The target is a winged helix-turn-helix transcriptional regulator from a Lentisphaerota bacterium: MNKTTTTELEHTWQQVMRLADSFNKCGKSDLPSRIPLSQLRVVGVIYERHPHGVMLKEIASELNLTPGAISQTVDILVREKLVERTTSPADRRAILLRPTAMGLELKEQHIAEINNMMSKITQNIPAEDFAVFSKVLDTLQAEITELQRTKQMMDQ

The starting design is a 67-residue minibinder with four helices: MRTLREIFRSDSDDSNDFARDSLMAFYLASGGSEEAQRLIDLFEESEGDEEVNAVTALSALLYARSR

Computed backbone of the complex, before any changes:
Amino acid sequence: MNKTTTTELEHTWQQVMRLADSFNKCGKSDLPSRIPLSQLRVVGVIYERHPHGVMLKEIASELNLTPGAISQTVDILVREKLVERTTSPADRRAILLRPTAMGLELKEQHIAEINNMMSKITQNIPAEDFAVFSKVLDTLQAEITELQRTKQMMDQ
Amino acid sequence: MRTLREIFRSDSDDSNDFARDSLMAFYLASGGSEEAQRLIDLFEESEGDEEVNAVTALSALLYARSR
């Protein structure tokens, strides 16, 4: 294809936007509690430190937050049985946060569920079509990089 | 027993649960990669911005296929 019209580009972007809208389709839930997705890093620090455990202040320090900023999230994680509090062997007054067995299992179940759904969504797309799409993305990136290089040479 | 999806789901938000679930799976499977965290931050800050949601959705789809 040696020509791409403005209409074809608009159509392609409309396709991307419709795909995004399909991802925005959701069912509502009456479940009483929720952790903001941005707080998933709290889960990440705790689960990456398994089996050693981690103190609240250590999580806060790693995330460059105060302990107060994350304490409610930790309370929710404990209430939902994703995380447990236990006593440090080195200091009986220190409380360590660790994944529960249930939390580790739920993590793996969630990953498997999403992988299964993604597999179904992509199952009828031949690998050659993904290769063409990937090549288009590579070309776009190369052109953007060339624009940046040309701009830098002009600024010299 | 509640699922991770139920724990992280918005009660009054009409945001795309599939995108949120996919980002959560990507983050957890990658061990908290910086790439996954950047996508989560963009998704949360966008408040439904169509261009950001499109990049997020496409990124999640491409990541799933690459595995």

The site is broad and mostly helical. The target offers hydrophobic surface around Leu37, Leu40 and Leu82, and around Phe23, Ile114, Met118 and Phe130, alongside charged residues such as Arg41, Glu80 and Glu113. All structures and outcomes here are computed predictions, so real binding may differ.

## Trial 1: Glu44His

Problem: What does Glu44His, in helix 3, do to the starting design?

Solution: The modelled interface deteriorates. Glutamate rests against target Leu37 and Ser38, where a mostly neutral ring may fit less well, but the variant cannot be placed reliably. The starting design remains the current lead.

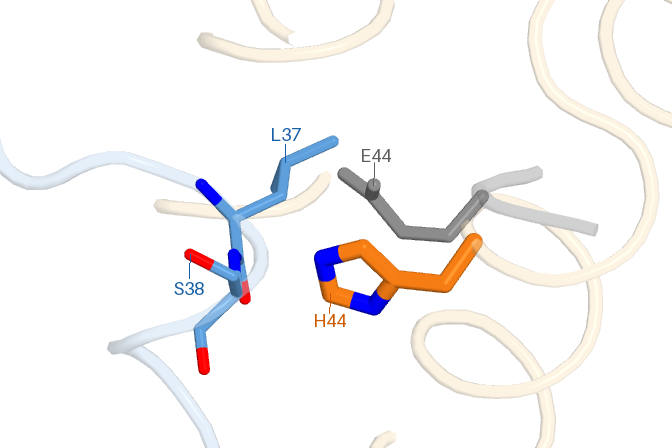
Glu44His beside target Leu37 and Ser38, with the old side chain gray, the new one orange and target residues blue. In every panel, a dashed line is a polar contact in that particular model; some don't hold up in repeat predictions, and the text doesn't count them.

## Trial 2: Phe18Met

Problem: How does Phe18Met fare in helix 2?

Solution: It is a predicted loss. Phenylalanine nestles among target Phe23, Met117, Met118 and Ile121, while the variant's placement is uncertain. Methionine is also hydrophobic, so the ring's shape and rigidity probably matter.

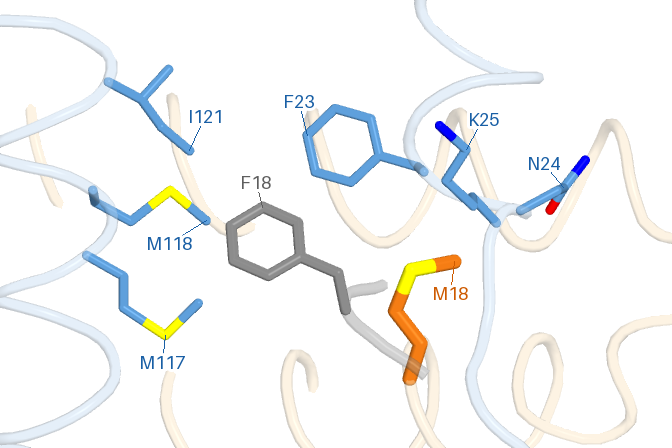
Phe18Met laid onto the earlier pose, near target Phe23, Met117, Met118 and Ile121.

## Trial 3: Arg2Ile/Leu4Ile

Problem: What follows from Arg2Ile/Leu4Ile, near the binder's N-terminus?

Solution: This is expected to be a weaker binder, with no dependable pose. Isoleucine cannot reproduce Arg2's salt bridge to target Glu80, and may fit poorly where Leu4 meets target Leu82, Leu106, Lys107 and His110. Either mutation could be responsible.

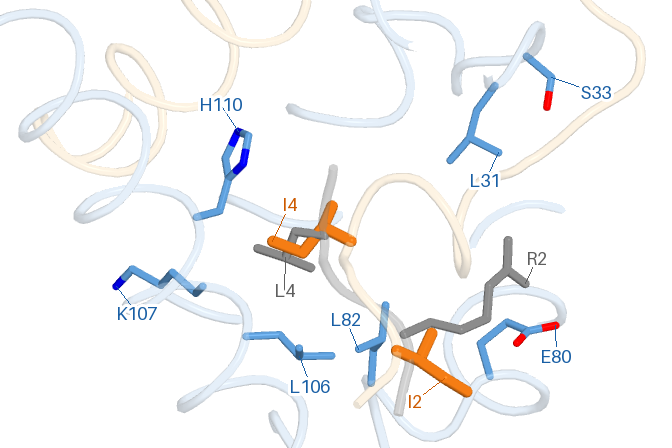
Arg2Ile/Leu4Ile with target Glu80, Leu82, Leu106, Lys107 and His110.

## Trial 4: Glu6Pro/Phe43Gly

Problem: How do helices 1 and 3 take Glu6Pro/Phe43Gly?

Solution: The modelled interface deteriorates, leaving the new contacts unclear. Glu6 originally touches target Leu31, and Phe43 covers target Leu37. Proline and glycine both tend to destabilize helices, so the fold may suffer along with the packing.

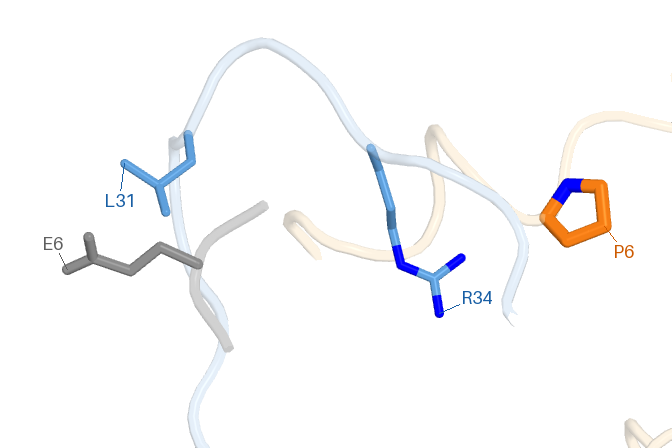
Glu6Pro laid onto the earlier pose, near target Leu31 and Arg34.

## Trial 5: Phe43Trp

Problem: What happens with Phe43Trp alone?

Solution: The prediction is essentially unchanged, and the current lead stays. Both rings lie against target Leu37, suggesting room for a larger aromatic but little reward.

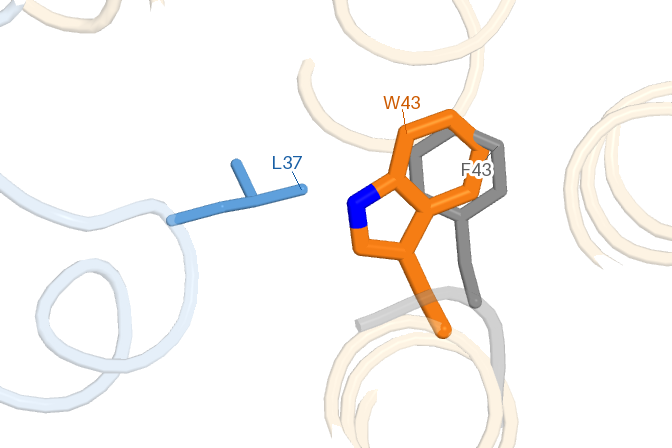
Phe43Trp beside target Leu37.

## Trial 6: Asn16Ser/Leu58Phe

Problem: What comes of Asn16Ser/Leu58Phe, in a loop and helix 4?

Solution: The modelled interface holds level, and neither mutation is kept. Asn16 only grazes target Asn24; serine packs there and hydrogen-bonds to the backbone of target Phe23. Phe58 reaches target Leu19 and Phe23, where leucine has no steady partner. Extra contacts alone evidently guarantee little.

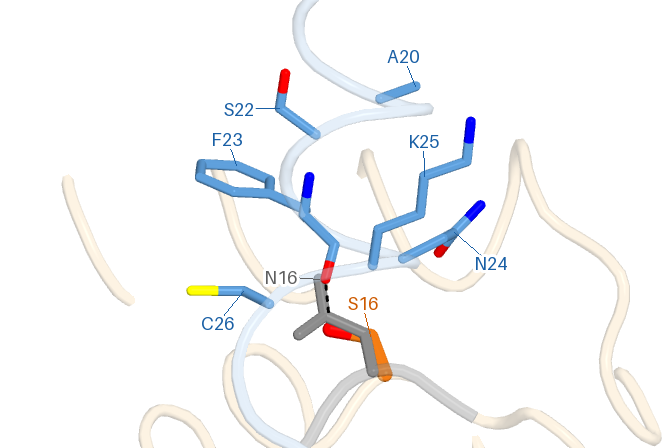
Asn16Ser near target Phe23 and Asn24.

## Trial 7: Arg65Lys

Problem: Does Arg65Lys, in helix 4, change the picture?

Solution: The prediction hardly moves, so arginine stays. Lysine retains the contact with target Phe130 but drops the hydrogen bonds to the backbone of target Thr122 and Ile125. Contacts elsewhere may compensate, including a new salt bridge from binder Asp41 to target Arg41.

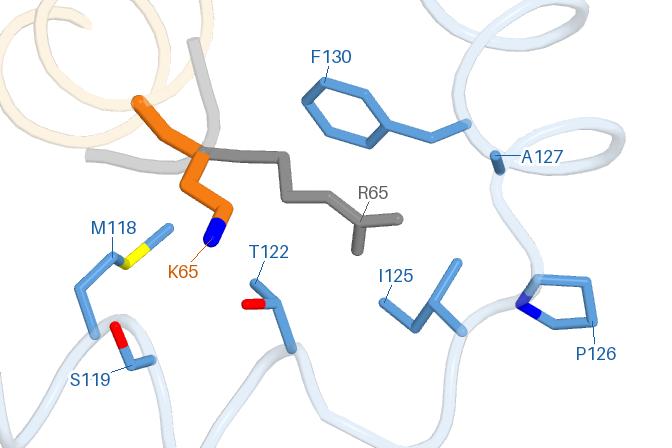
Arg65Lys with target Thr122, Ile125 and Phe130.

## Trial 8: Tyr27Asn

Problem: What is the effect of Tyr27Asn in helix 2?

Solution: The result is a predicted loss. Tyrosine leans on target Leu40, and the variant finds no convincing pose. Small, polar asparagine is probably a poor cover for this hydrophobic spot.

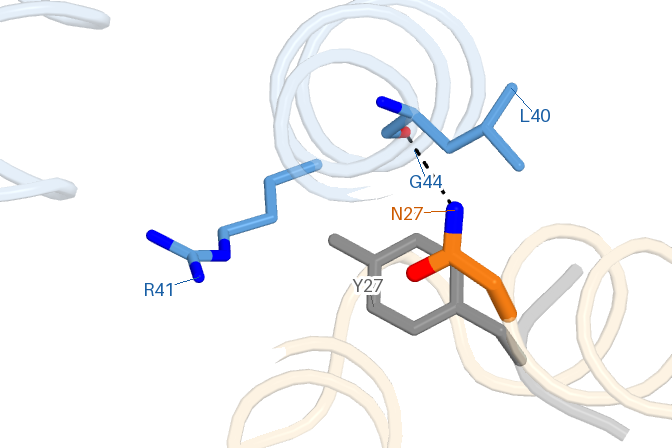
Tyr27Asn near target Leu40, Arg41 and Gly44.

## Trial 9: Ala57Val

Problem: How does Ala57Val fare in helix 4?

Solution: The modelled interface improves, making this the current lead. Both side chains touch target Phe23, but valine's extra methyl groups may fill the space better. Binder Leu61 also gains target Met118 and Phe130, and binder Asp41 pairs with target Arg41. That salt bridge appears without benefit in trial 7, so it is unlikely to be the whole explanation.

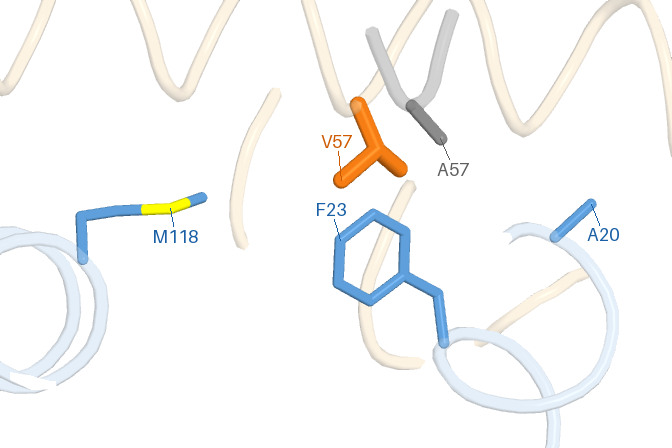
Ala57Val with target Ala20, Phe23 and Met118.

## Trial 10: Glu50Pro/Leu62Arg

Problem: What does Glu50Pro/Leu62Arg do in the same helix?

Solution: It brings a large predicted gain, and both mutations join Val57 in the current lead. Glu50 sits near the like-charged target Asp21; proline removes that charge and just brushes target Ala20 and Asn24. Leu62 contacts target Phe130 and Phe133, whereas arginine lies along target Ser134 and Leu137 and forms a salt bridge with Asp138. Better charge matching is plausible at both positions, but neither mutation is tested alone.

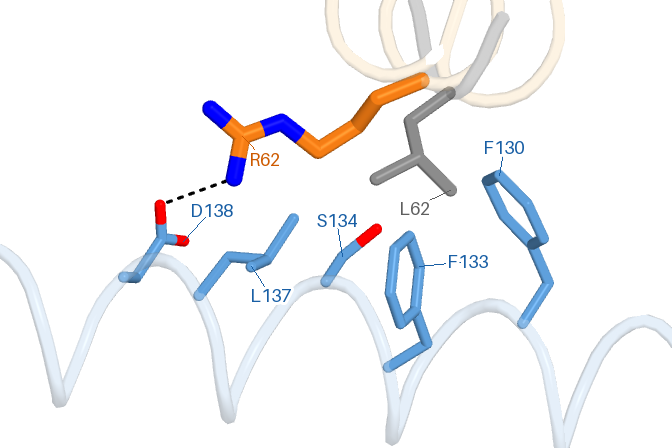
Leu62Arg with target Phe130, Phe133, Ser134, Leu137 and Asp138.

## Trial 11: Glu6Lys/Ala54Gly

Problem: Where does Glu6Lys/Ala54Gly, in helices 1 and 4, take the design?

Solution: The modelled interface deteriorates sharply, with no trustworthy pose. In the current lead, Glu6 touches target Leu31 and Ala54 meets target Ala20. The charge reversal could be to blame, as could glycine's missing methyl group and greater flexibility.

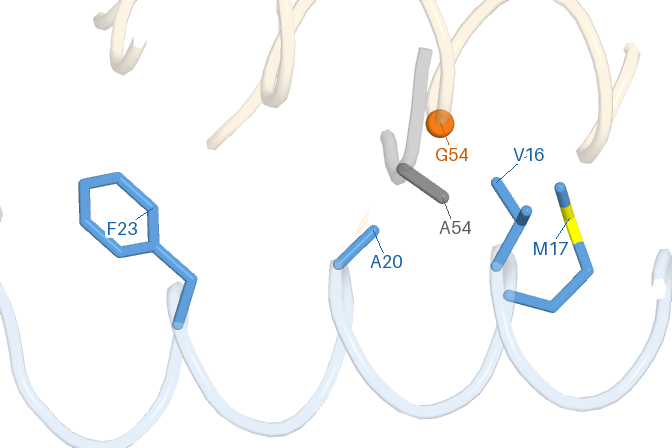
Ala54Gly near target Val16, Met17, Ala20 and Phe23.

## Trial 12: Leu23Ser/Pro50Arg

Problem: What about Leu23Ser/Pro50Arg, in helices 2 and 4?

Solution: The variant is expected to be a weaker binder. Unlike the lightly engaged proline, Arg50 packs against target Met17 and forms a salt bridge with target Asp21. Serine, however, gives up most of Leu23's contact with target Leu37, which may outweigh the new charge pair.

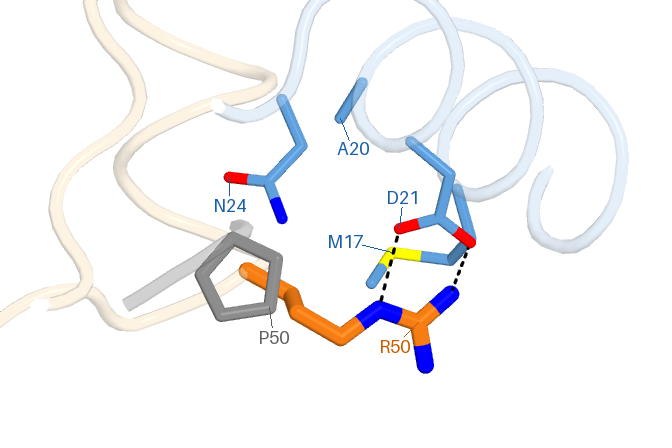
Pro50Arg with target Met17, Ala20, Asp21 and Asn24.

## Trial 13: Asp13Glu

Problem: How does the loop mutation Asp13Glu play out?

Solution: It is a predicted tie and is not kept. Neither acid has a lasting contact with the target, although some contacts shift elsewhere.

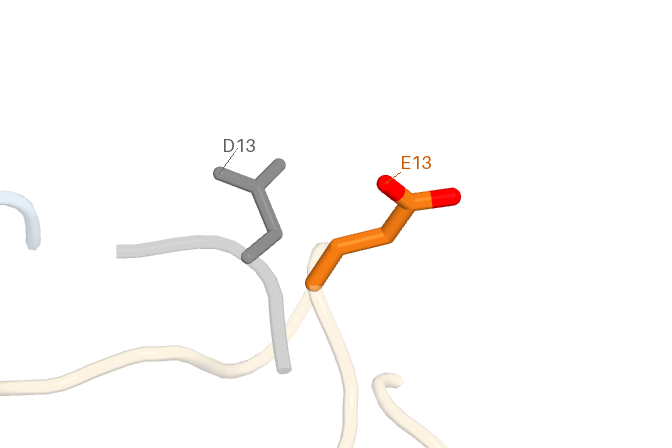
Asp13Glu, with no target residue close enough to draw.

## Trial 14: Ser22Val

Problem: What does Ser22Val do in helix 2?

Solution: It produces a predicted loss. Serine skims target Ile114 and Met118, and valine settles more firmly on Ile114. Meanwhile binder Ile40 loses target Ser38 and Leu40, and binder Gln37 trades its backbone hydrogen bond to target Arg41 for packing. The added bulk may nudge helix 3 out of position.

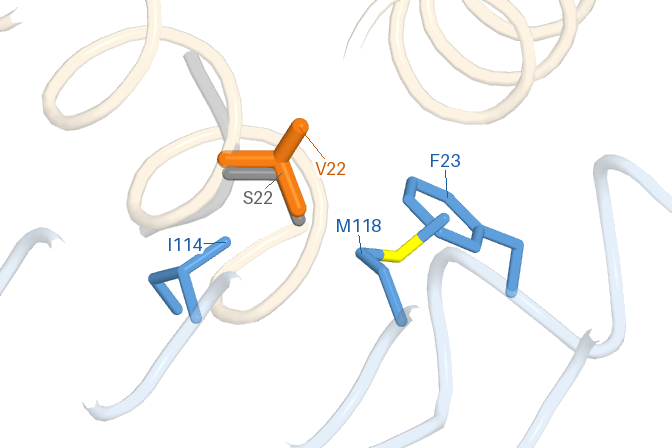
Ser22Val near target Phe23, Ile114 and Met118.

## Trial 15: Ala64Phe

Problem: What follows from Ala64Phe in helix 4?

Solution: This is expected to be a stronger binder and becomes the current lead. Alanine reaches only target Met118, while phenylalanine also spans Ile111, Ile114 and Asn115, probably covering underused, largely hydrophobic surface. Binder Arg65 gains a hydrogen bond to the backbone of target Thr122 as well.

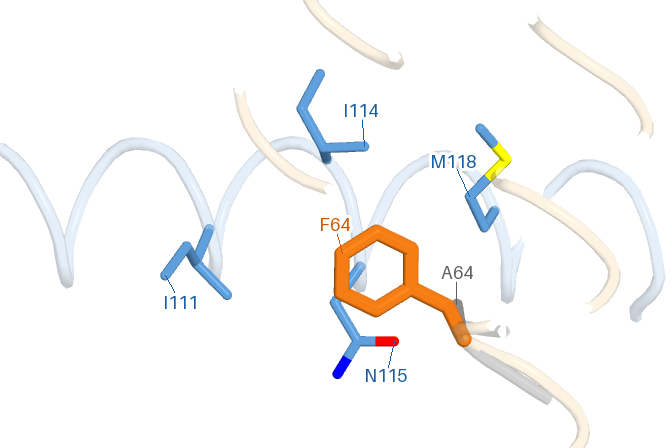
Ala64Phe with target Ile111, Ile114, Asn115 and Met118.

## Trial 16: Leu4Phe

Problem: How does helix 1 take Leu4Phe?

Solution: The modelled interface is about as good as before, so leucine stays. The ring keeps target Leu82, Leu106 and Lys107 but loses His110. This pocket seems to accept either hydrophobic side chain.

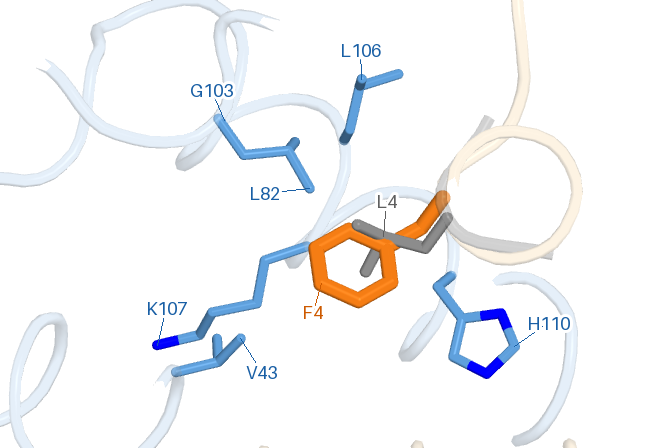
Leu4Phe among target Leu82, Leu106, Lys107 and His110.

## Trial 17: Ile40Trp/Asp41Trp

Problem: What comes of Ile40Trp/Asp41Trp in helix 3?

Solution: The modelled interface deteriorates. Binder position 40 exchanges target Ser38 for Leu37, Leu40 and Arg41, but Trp41 forfeits the salt bridge to target Arg41 and finds no stable partner. Binder Arg9, Leu23 and Leu28 also lose contacts. Crowding, the lost charge or both may be responsible.

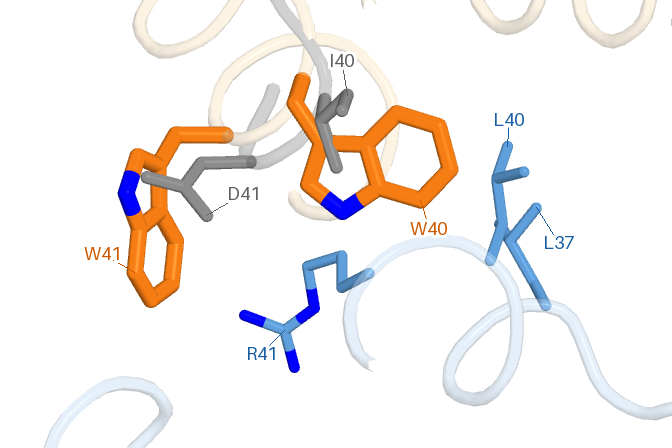
Ile40Trp/Asp41Trp near target Leu37, Leu40 and Arg41, with the old binder laid onto the new pose.

## Trial 18: Asp11Glu/Asn16Thr

Problem: What is the effect of the loop mutations Asp11Glu/Asn16Thr?

Solution: There is no clear predicted change, and neither is adopted. The original residues lack steady contacts here, and their replacements only graze target Ser33 and Asn24, respectively.

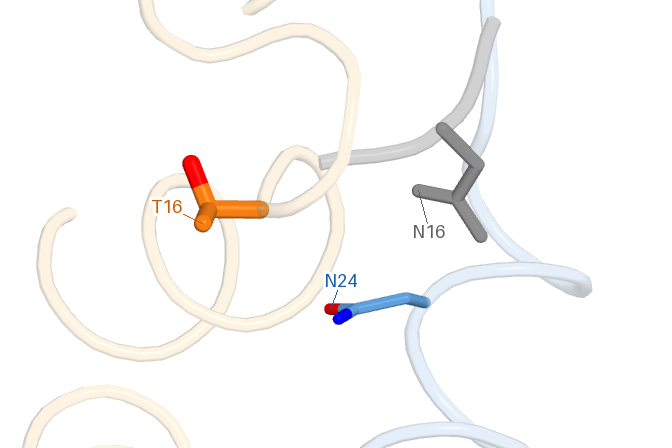
Asn16Thr near target Asn24, with the old binder laid onto the new pose.

## Trial 19: Asp13Glu with Phe64

Problem: How does Asp13Glu fare now that the current lead carries Phe64?

Solution: The prediction again stays level, and aspartate remains. Neither side chain engages the target consistently.

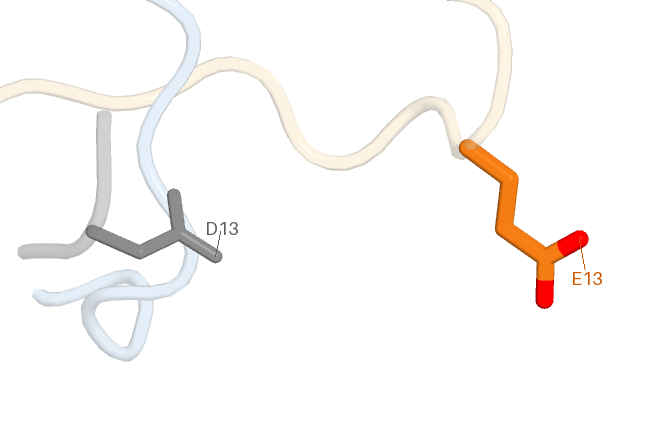
Asp13Glu with the old binder laid onto the new pose and no target residue within drawing range.

## What the predictions favor

The best design overall carries Glu50Pro/Ala57Val/Leu62Arg/Ala64Phe, all in helix 4. Its interface is confidently modelled and represents a large predicted gain over the start.

Its sequence is: MRTLREIFRSDSDDSNDFARDSLMAFYLASGGSEEAQRLIDLFEESEGDPEVNAVTVLSALRYFRSR

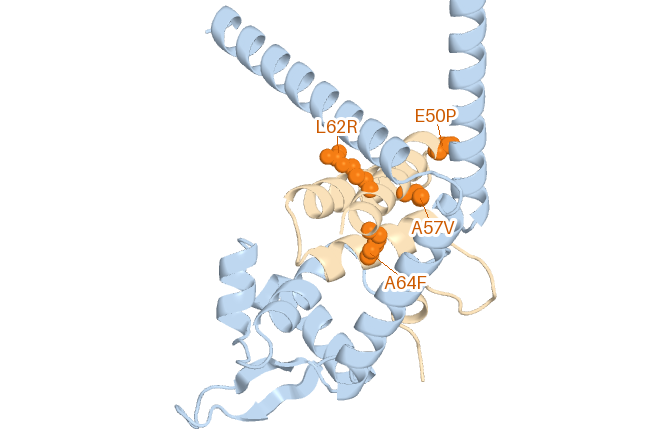
The final complex, with the target pale blue, the binder pale orange and side chains that differ from the start as orange spheres.

The predictions favor a broad hydrophobic face supported by matched charges. In helix 2, that means aromatic Phe18 against target Phe23 and Met118, and Tyr27 against target Leu40. Binder Leu23 and Phe43 cover target Leu37, while Leu4 sits by target Leu82 and Leu106. Tryptophan is tolerated at binder position 43, and phenylalanine at 4.

In helix 4, the models prefer valine at 57 against target Phe23 and phenylalanine at 64 across target Ile111, Ile114 and Met118. Pro50 and Arg62 are favored as a pair, removing an acid near target Asp21 and placing a positive charge by target Asp138. Binder Arg2, Arg5 and Asp41 supply further salt bridges, to target Glu80, Glu113 and Arg41 respectively.

The mutations tried at loop positions 11, 13 and 16 offer little. The predictions argue against methionine at 18, valine at 22, asparagine at 27 and histidine at 44. More tentatively, since the evidence comes from paired mutations, they discourage giving up salt bridges, making position 23 polar, or replacing helical contact residues with glycine.